# Changing a minibinder against a DUF302 protein

The target is a DUF302 domain-containing protein from Actinomycetes, possibly a single domain of it. Its site spans helices, strands and loops, mixing nonpolar surface with charged side chains.

Target sequence: MTVPAGAHEHLCRRLVIALPGTYEQARERFERAVPVADELGFTAARSWQEVAIVVQTNAPHGFMRFRRGDVAVLPPTLSPREQAVQYLIGNHMITQTVLRREPSAMLHTALPAVIYRDRQGAARLAVDQPGLPFASYDDPHLTTVGERLDALLGRLICVLGGRVPESLGSALAHHYGLRSAGNDTRSSPRPKSLQRAELPDVAT

The starting binder has 81 residues in three helices: SDLYDFVYITIFQYVQAFIRMGGEDDAEFIAKIISILRRLLEALESSDDADDLADLMELIRRLLREFRRAQAESARRRARQ

The two are predicted to dock like this:
Amino acid sequence: MTVPAGAHEHLCRRLVIALPGTYEQARERFERAVPVADELGFTAARSWQEVAIVVQTNAPHGFMRFRRGDVAVLPPTLSPREQAVQYLIGNHMITQTVLRREPSAMLHTALPAVIYRDRQGAARLAVDQPGLPFASYDDPHLTTVGERLDALLGRLICVLGGRVPESLGSALAHHYGLRSAGNDTRSSPRPKSLQRAELPDVAT
Amino acid sequence: SDLYDFVYITIFQYVQAFIRMGGEDDAEFIAKIISILRRLLEALESSDDADDLADLMELIRRLLREFRRAQAESARRRARQ
Repeated sequence: MTVPAGAHEHLCRRLVIALPGTYEQARERFERAVPVADELGFTAARSWQEVAIVVQTNAPHGFMRFRRGDVAVLPPTLSPREQAVQYLIGNHMITQTVLRREPSAMLHTALPAVIYRDRQGAARLAVDQPGLPFASYDDPHLTTVGERLDALLGRLICVLGGRVPESLGSALAHHYGLRSAGNDTRSSPRPKSLQRAELPDVAT
Repeated sequence: SDLYDFVYITIFQYVQAFIRMGGEDDAEFIAKIISILRRLLEALESSDDADDLADLMELIRRLLREFRRAQAESARRRARQ
């Protein structure tokens, strides 16, 4: 199906997640969970199979960071490092799944994320829910990509020690095949896609 | 081809990072992009499929020119301050 020319709208939902520990501890956990993209490995790769190996090693929770930037801060009494840091995160194998199907969806496969200290000194993560833009395409494949990104984000939030928001919980339940609570309750199955121990792709 | 697609995606992600997070005053990130583009170009030039990749190599050469201009402009701004 070809996306028509013109404006296309989608919902945006900013997720704000309380993180345990200090801002510095939360930032360190984030950077450990979302390593810098392995530029040397990617530029040496000659096939998607080699890229997949680099991703599996580099991105244990499905995301790599492509850039870190200090959030612009006027010269206040506090240093910028004590306030916020911004990242752009993503995964080549996810972007590959949309490129040949609908290239404009590449706008949505990288995620901005902010780790910051709030006014009370507590650590927070802010990130937009990544699956919502994909719903505007009315394409089951792209909807599935969006759900996979939501599931990966939910895993990342868990690794960071945060509480997964309900909106991602619905996506996680669907993605794991935990639908239709109350129909056949004896078949509360194990999560299917996480059992493959790979990127949300990646293969589907 | 697989080489074409993953090189294109790599370029796209770093160029998007530059555009979306602002990069004209970030000399370190401009230098990183230049380094990545040079390595990608070298990989393409050494490929057995270089003729099929000619359009992508030309894109990379144009991007290198643009980011080198950005690097020089950033250096001039810092020298004035």

All structures and binding effects here are computed predictions, not experimental findings. Residues belong to the binder unless marked as the target's.

## Glutamate in place of Asp2, glycine in place of Ala43

Asp2, in helix 1, rests on target Trp48; Ala43, in helix 2, grazes target Thr43 and Arg46. Do these changes improve, impair or maintain binding?

They likely improve it, and both carry forward. Glu2 adds contact with target Ser47 and hydrogen-bonds to the backbone of target Trp48. Its longer reach may help, though neither change is tested alone.

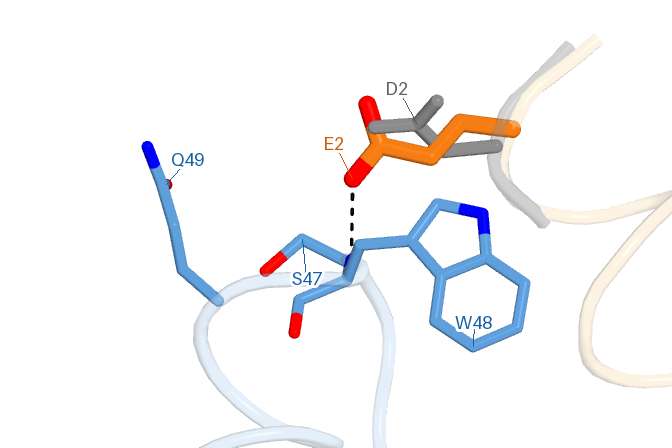
Glutamate (orange) in place of Asp2 (gray), near target Ser47 and Trp48 (blue). These views use one predicted model apiece and draw its polar contacts as dashes; some don't hold up in repeat predictions, and the text doesn't count them.

## Phenylalanine in place of Gln13, aspartate in place of Ser47

Gln13, in helix 1, touches target Phe66 and hydrogen-bonds to target Thr95; loop residue Ser47 makes no lasting contact. Would these changes disrupt binding?

Yes, predicted binding falls far below the best design so far. Phe13 gains contacts, but Glu2 loses its hydrogen bond and Phe6 leaves target Ala45 and Arg46, suggesting that helix 1 shifts.

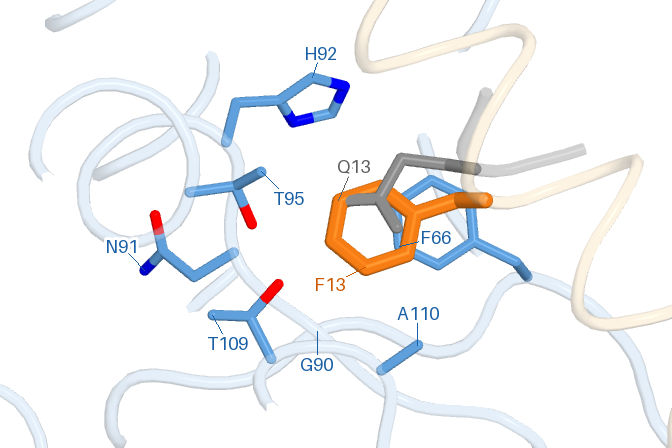
Phenylalanine in place of Gln13, near target Phe66 and Thr95.

## Aspartate in place of Glu2, threonine in place of Gln16

Glu2 meets target Ser47 and Trp48; Gln16, in helix 1, meets target Leu88. What verdict would you give this mutant?

Unfavourable; predicted binding goes down. Asp2 keeps target Trp48 but loses target Ser47, and Thr16 only grazes target Leu88. The shorter side chains may lack reach.

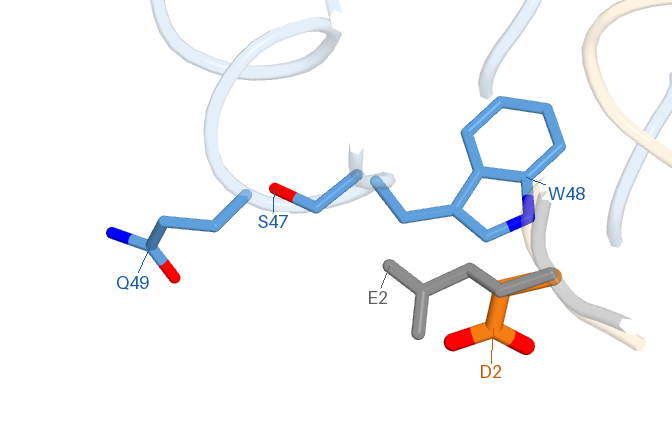
Aspartate in place of Glu2, near target Ser47 and Trp48.

## Tyrosine in place of Phe6, asparagine in place of Tyr14, tryptophan in place of Phe29

In helix 1, Phe6 lies against target residues including Trp48 and Val51, and Tyr14 against target Phe66. Phe29, in helix 2, meets target Arg67. How is the thermodynamic favourability of binding affected?

It is predicted to drop steeply, with no reliable bound arrangement. Crowding by larger side chains or loss of the Tyr14 ring could be responsible.

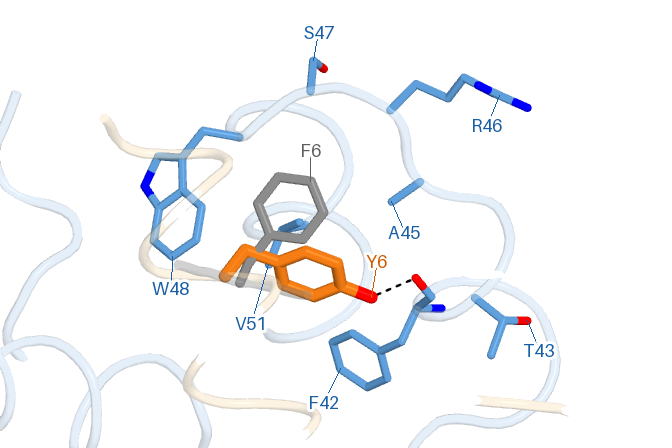
Tyrosine in place of Phe6, near target Trp48 and Val51.

## Valine in place of Leu3, arginine in place of Tyr14, phenylalanine in place of Gly23

Leu3, in helix 1, touches target Arg46, Tyr14 touches target Phe66, and loop residue Gly23 grazes target Arg67. Would you estimate that binding is improved, impaired or maintained?

Likely impaired, and severely. The binder's placement becomes uncertain. Arginine may suit the aromatic neighbour poorly, or the loop may need glycine's flexibility.

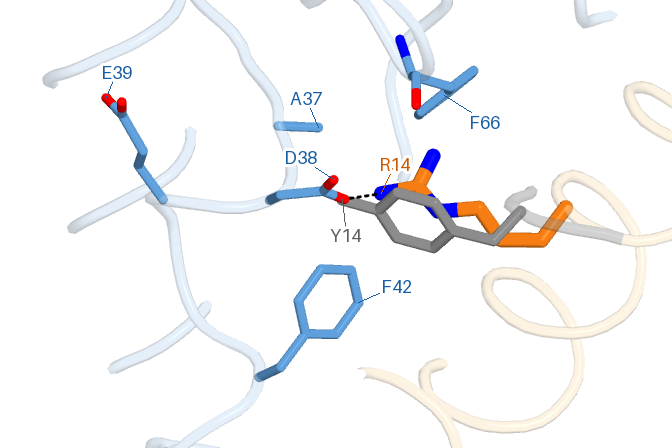
Arginine in place of Tyr14, near target Glu39 and Phe66.

## Tyrosine in place of Phe12, tyrosine in place of Phe18, histidine in place of Lys32

In helix 1, Phe12 meets target Met106 and Phe18 brushes target Arg67. Lys32, in helix 2, forms a salt bridge with target Glu39. Would these changes disrupt binding?

Yes, modelled binding suffers greatly. Tyr12 keeps its partner, but Tyr18 and His32 make no stable contact. Histidine, shorter and mostly uncharged, is probably a poor match for glutamate, though the added hydroxyls may also cost something.

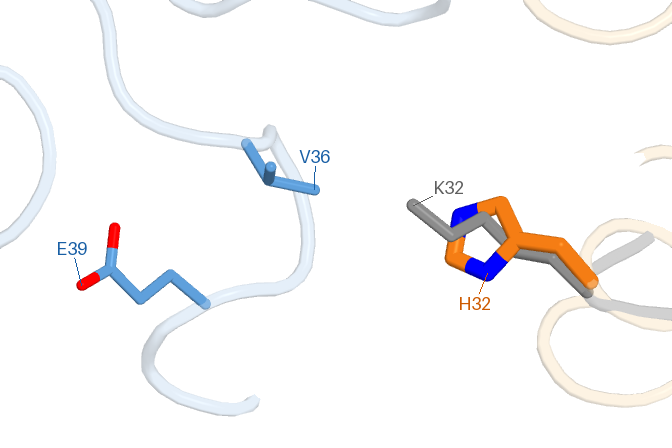
Histidine in place of Lys32, near target Val36 and Glu39.

## Phenylalanine in place of Gln13, alanine in place of Gly43, aspartate in place of Ser47

Gln13 engages target Phe66 and Thr95, Gly43 skims target Arg46, and Ser47 has no regular partner. What is your verdict?

Favourable; predicted binding goes up, and all three changes carry forward. Phe13 spreads over target Phe66, Gly90, Asn91, Thr95 and Ala110, while Tyr8 regains target Met106. Only Ala43 separates this mutant from the earlier, much poorer Phe13 mutant, so it is decisive here, perhaps because alanine steadies a helix better than glycine.

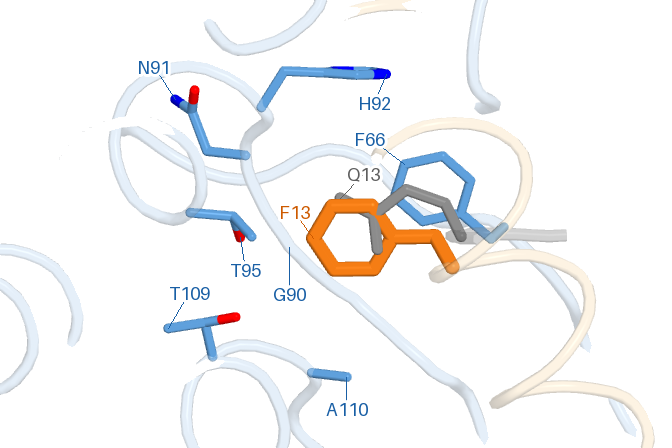
Phenylalanine in place of Gln13, near target Phe66, Gly90 and Ala110.

## Leucine in place of Ile9, valine in place of Thr10, isoleucine in place of Phe29

In helix 1, Ile9 nestles among target His92, Thr95, Gln96 and Leu99, and Thr10 hydrogen-bonds to target His92. Phe29 meets target Arg67. What happens to the favourability of binding?

It falls sharply in the prediction, which yields no dependable complex. Valine lacks threonine's hydrogen-bonding hydroxyl, and the other replacements may fit poorly despite staying nonpolar.

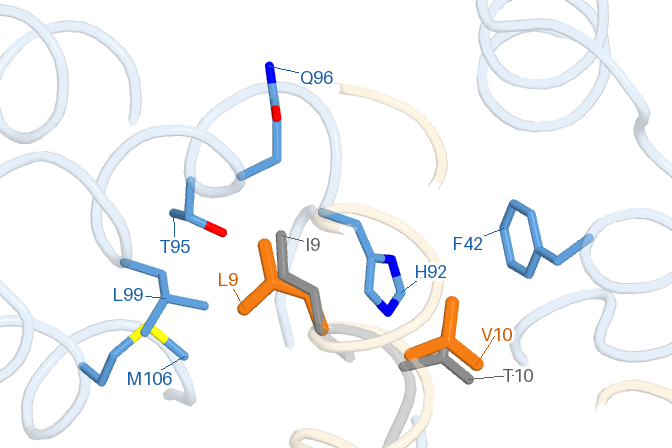
Leucine and valine in place of Ile9 and Thr10, near target His92 and Leu99.

## Arginine in place of Phe18, valine in place of Ile36

Phe18 brushes target Arg67; Ile36, in helix 2, leans on target Glu39. Do these changes improve, impair or maintain binding?

They likely impair it greatly. Val36 loses contact, and although Arg18 still brushes target Arg67, the Asp26 salt bridge and Phe29 contact to that residue disappear. The added positive charge may unsettle it.

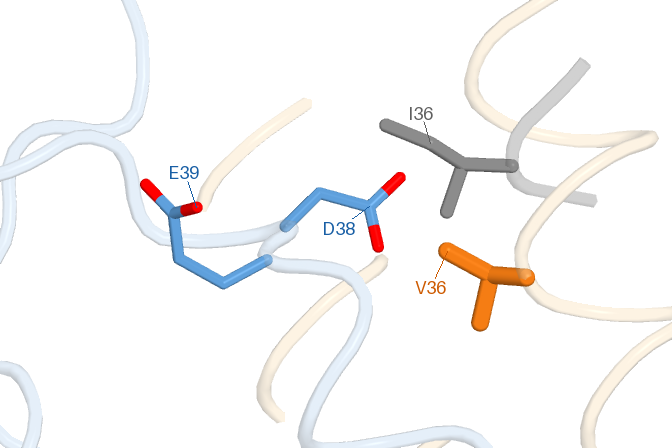
Valine in place of Ile36, near target Asp38 and Glu39.

## Aspartate in place of Glu2, phenylalanine in place of Tyr8, tryptophan in place of Phe12

Along helix 1, Glu2 hydrogen-bonds to target Trp48, Tyr8 covers target Leu99 and Met106, and Phe12 meets target Met106 and Ala110. Would these changes disrupt binding?

No, predicted binding looks undisturbed, though the changes are not kept. Phe8 holds the same partners and Trp12 adds target Leu107, suggesting that this nonpolar patch accepts different rings.

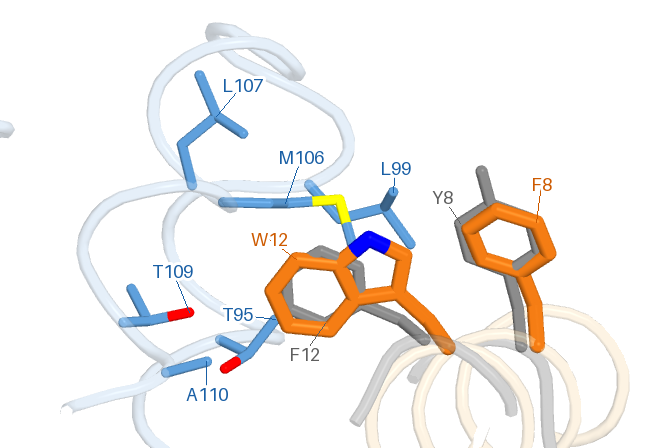
Phenylalanine and tryptophan in place of Tyr8 and Phe12, near target Met106 and Leu107.

## Proline in place of Glu2, glutamine in place of Ile9, isoleucine in place of Gly23

Glu2 meets target Trp48, Ile9 sits against the target helix bearing Leu99, and Gly23 grazes target Arg67. What verdict fits?

Strongly unfavourable; predicted binding plunges, and the binder cannot be placed reliably. Burying polar glutamine may be costly, and proline or isoleucine could strain the backbone.

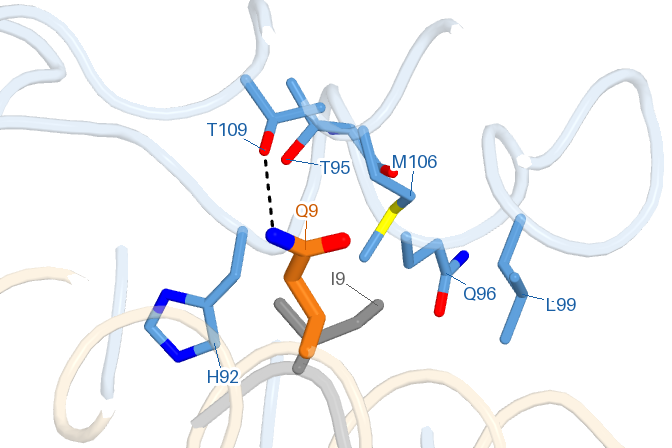
Glutamine in place of Ile9, near target Thr95 and Leu99.

## Aspartate in place of Glu2, glutamine in place of Arg20, glutamate in place of Arg68

Glu2 hydrogen-bonds to target Trp48. Arg20, in helix 1, touches target Pro112 and hydrogen-bonds to the backbone of target Ala110. Arg68, in helix 3, lacks lasting contact. How is the favourability of binding affected?

It is essentially unaffected in the prediction, and the best design so far stands. Both hydrogen bonds go, while Phe6 shifts toward target Arg46 and Ser47. The contacts do not clearly explain this tolerance.

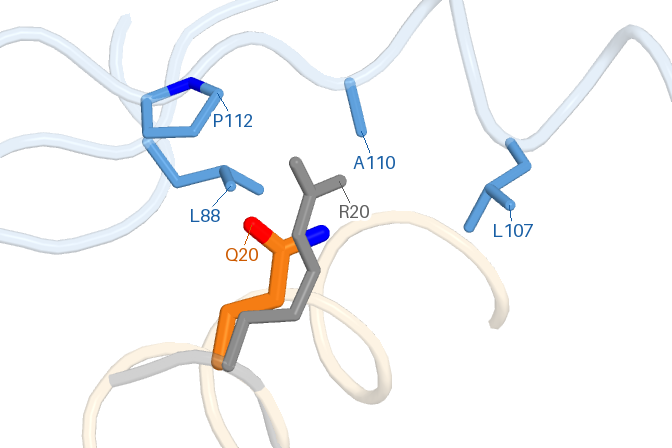
Glutamine in place of Arg20, near target Ala110 and Pro112.

## Leucine in place of Phe13, asparagine in place of Phe29, tyrosine in place of Arg39

Phe13 covers the patch between target Phe66 and Ala110. In helix 2, Phe29 meets target Arg67, and Arg39 meets target Leu40 and Thr43. Is binding improved, impaired or maintained?

Likely much impaired. Leu13 reaches only target Phe66 and His92, Asn29 keeps its partner, and Tyr39 disengages. Reduced packing on both helices is a plausible cause.

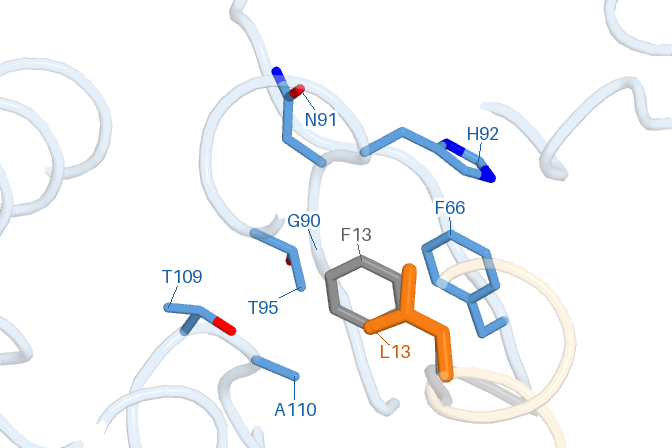
Leucine in place of Phe13, near target Phe66 and His92.

## Glutamine in place of Glu2, leucine in place of Phe29, arginine in place of Lys32

Glu2 meets target Trp48, Phe29 meets target Arg67, and Lys32 now only skims target Val36, Glu39 and Phe66. Would these changes disrupt binding?

Yes, computed binding weakens. Arg32 forms a salt bridge with target Glu39, but the hydrogen bonds from position 2 to target Trp48 and from Ala17's backbone to target Arg67 vanish. The losses apparently outweigh the gain.

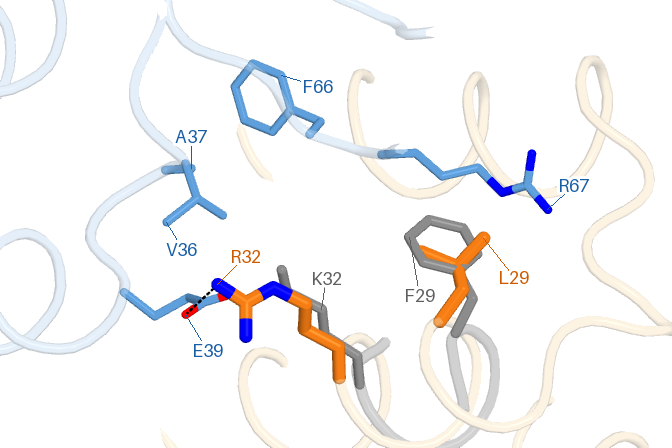
Leucine and arginine in place of Phe29 and Lys32, near target Arg67 and Glu39.

## Valine in place of Asp5, proline in place of Arg20

Asp5, in helix 1, touches target Leu99 and pairs its charge with target Arg100; Arg20 engages target Ala110 and Pro112. What verdict would you give?

Very unfavourable; predicted binding drops steeply, leaving no trustworthy complex. Valine cannot form the salt bridge, and proline probably distorts the helix.

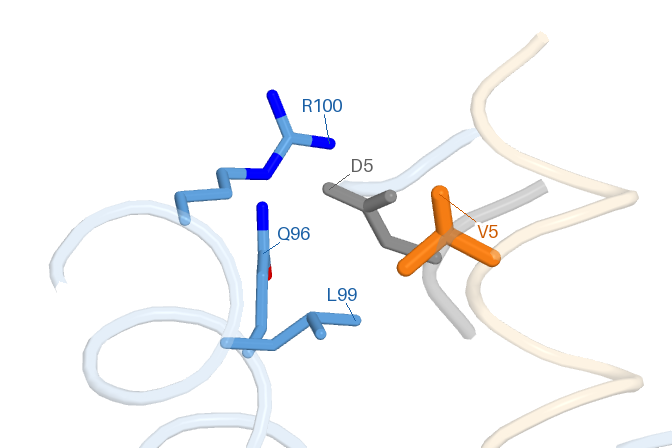
Valine in place of Asp5, near target Leu99 and Arg100.

## Histidine in place of Phe12, leucine in place of Arg20, leucine in place of Met21

Phe12 and Arg20 both reach target Ala110. Met21, late in helix 1, lies across target strand residues Arg67, Arg68, Gln86, Tyr87 and Leu88. How does the favourability of binding respond?

It is predicted to fall sharply. His12 and Leu20 lose target Ala110, while Leu21 loses target Arg68 and the backbone hydrogen bond to target Arg67. Branched leucine may follow the strands less well than flexible methionine, though any of the changes could contribute.

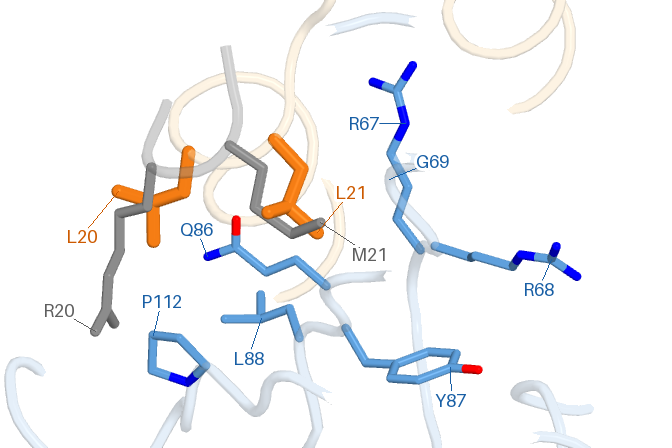
Leucines in place of Arg20 and Met21, near target Arg67 and Leu88.

## Tyrosine in place of Asp5, methionine in place of Phe13, valine in place of Leu40

Asp5 pairs with target Arg100, Phe13 covers the patch around target Gly90, and Leu40, in helix 2, touches target Thr43. Do these changes improve, impair or maintain binding?

They likely impair it severely. Tyr5 stays in contact without the salt bridge, Met13 retains only target Phe66 and Ala110, and Val40 scarcely reaches its partner. Lost charge pairing and thinner packing probably combine.

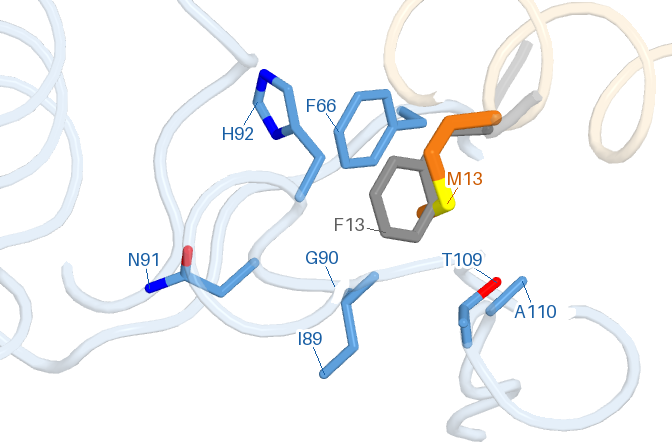
Methionine in place of Phe13, near target Phe66 and Ala110.

## Leucine in place of Phe29, asparagine in place of Leu53

Phe29 rests on target Arg67; Leu53, in helix 3, has no consistent target partner. Would these changes disrupt binding?

Yes, predicted binding declines. Leu29 keeps its contact, but Ala17 loses target Leu88 and, as in the previous Leu29 mutant, its hydrogen bond to target Arg67. The ring may help position that arginine, though Asn53 could also weaken the binder's fold.

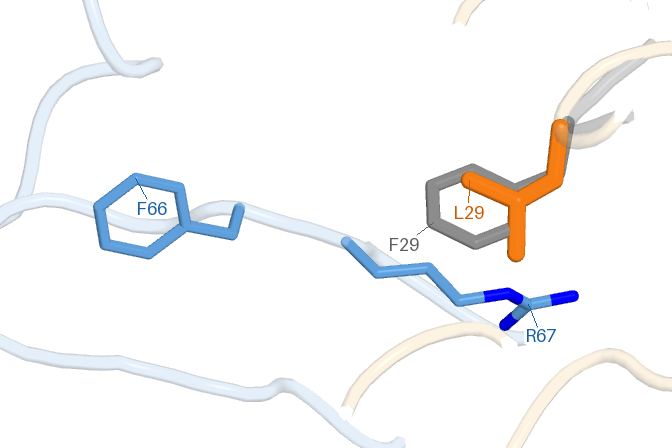
Leucine in place of Phe29, near target Phe66 and Arg67.

## What this target wants

The best design overall has glutamate in place of Asp2, phenylalanine in place of Gln13 and aspartate in place of Ser47, with Ala43 restored. Its predicted binding is far better than the starting design's, and its interface is confidently modelled.

Final sequence: SELYDFVYITIFFYVQAFIRMGGEDDAEFIAKIISILRRLLEALESDDDADDLADLMELIRRLLREFRRAQAESARRRARQ

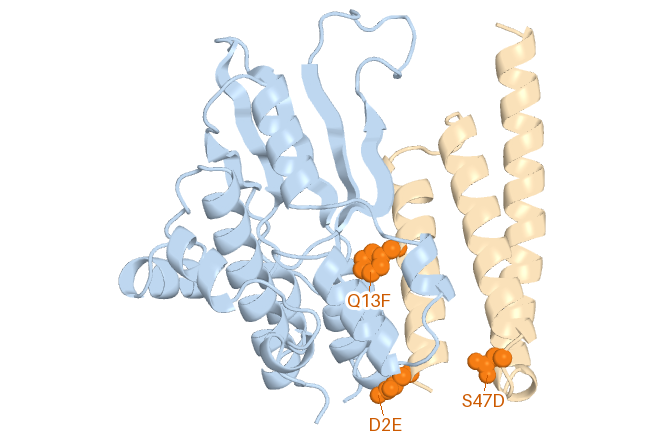
The final complex, with the target pale blue, the binder pale orange and the changed side chains as orange spheres.

The predictions favour a largely nonpolar face on helix 1: Phe6 against target Trp48, Ile9 against target Leu99, aromatic rings at 8 and 12 over target Met106, Phe13 and Tyr14 beside target Phe66, and flexible Met21 across the strands. Helix 2 supports it with Phe29, Ile36, Arg39 and Leu40, and the Phe13 design fares far better with alanine than glycine at 43.

They also favour keeping Asp5 by target Arg100, Thr10 by target His92 and Asp26 by target Arg67. Aspartate at 2 and glutamine at 20 can be tolerated. Because the changes come in groups, individual blame is uncertain, but the predictions argue against helical prolines, bulky residues at 23, polar replacements at 9 or 14, positive charge at 18, and giving up the rings at 13 or 29.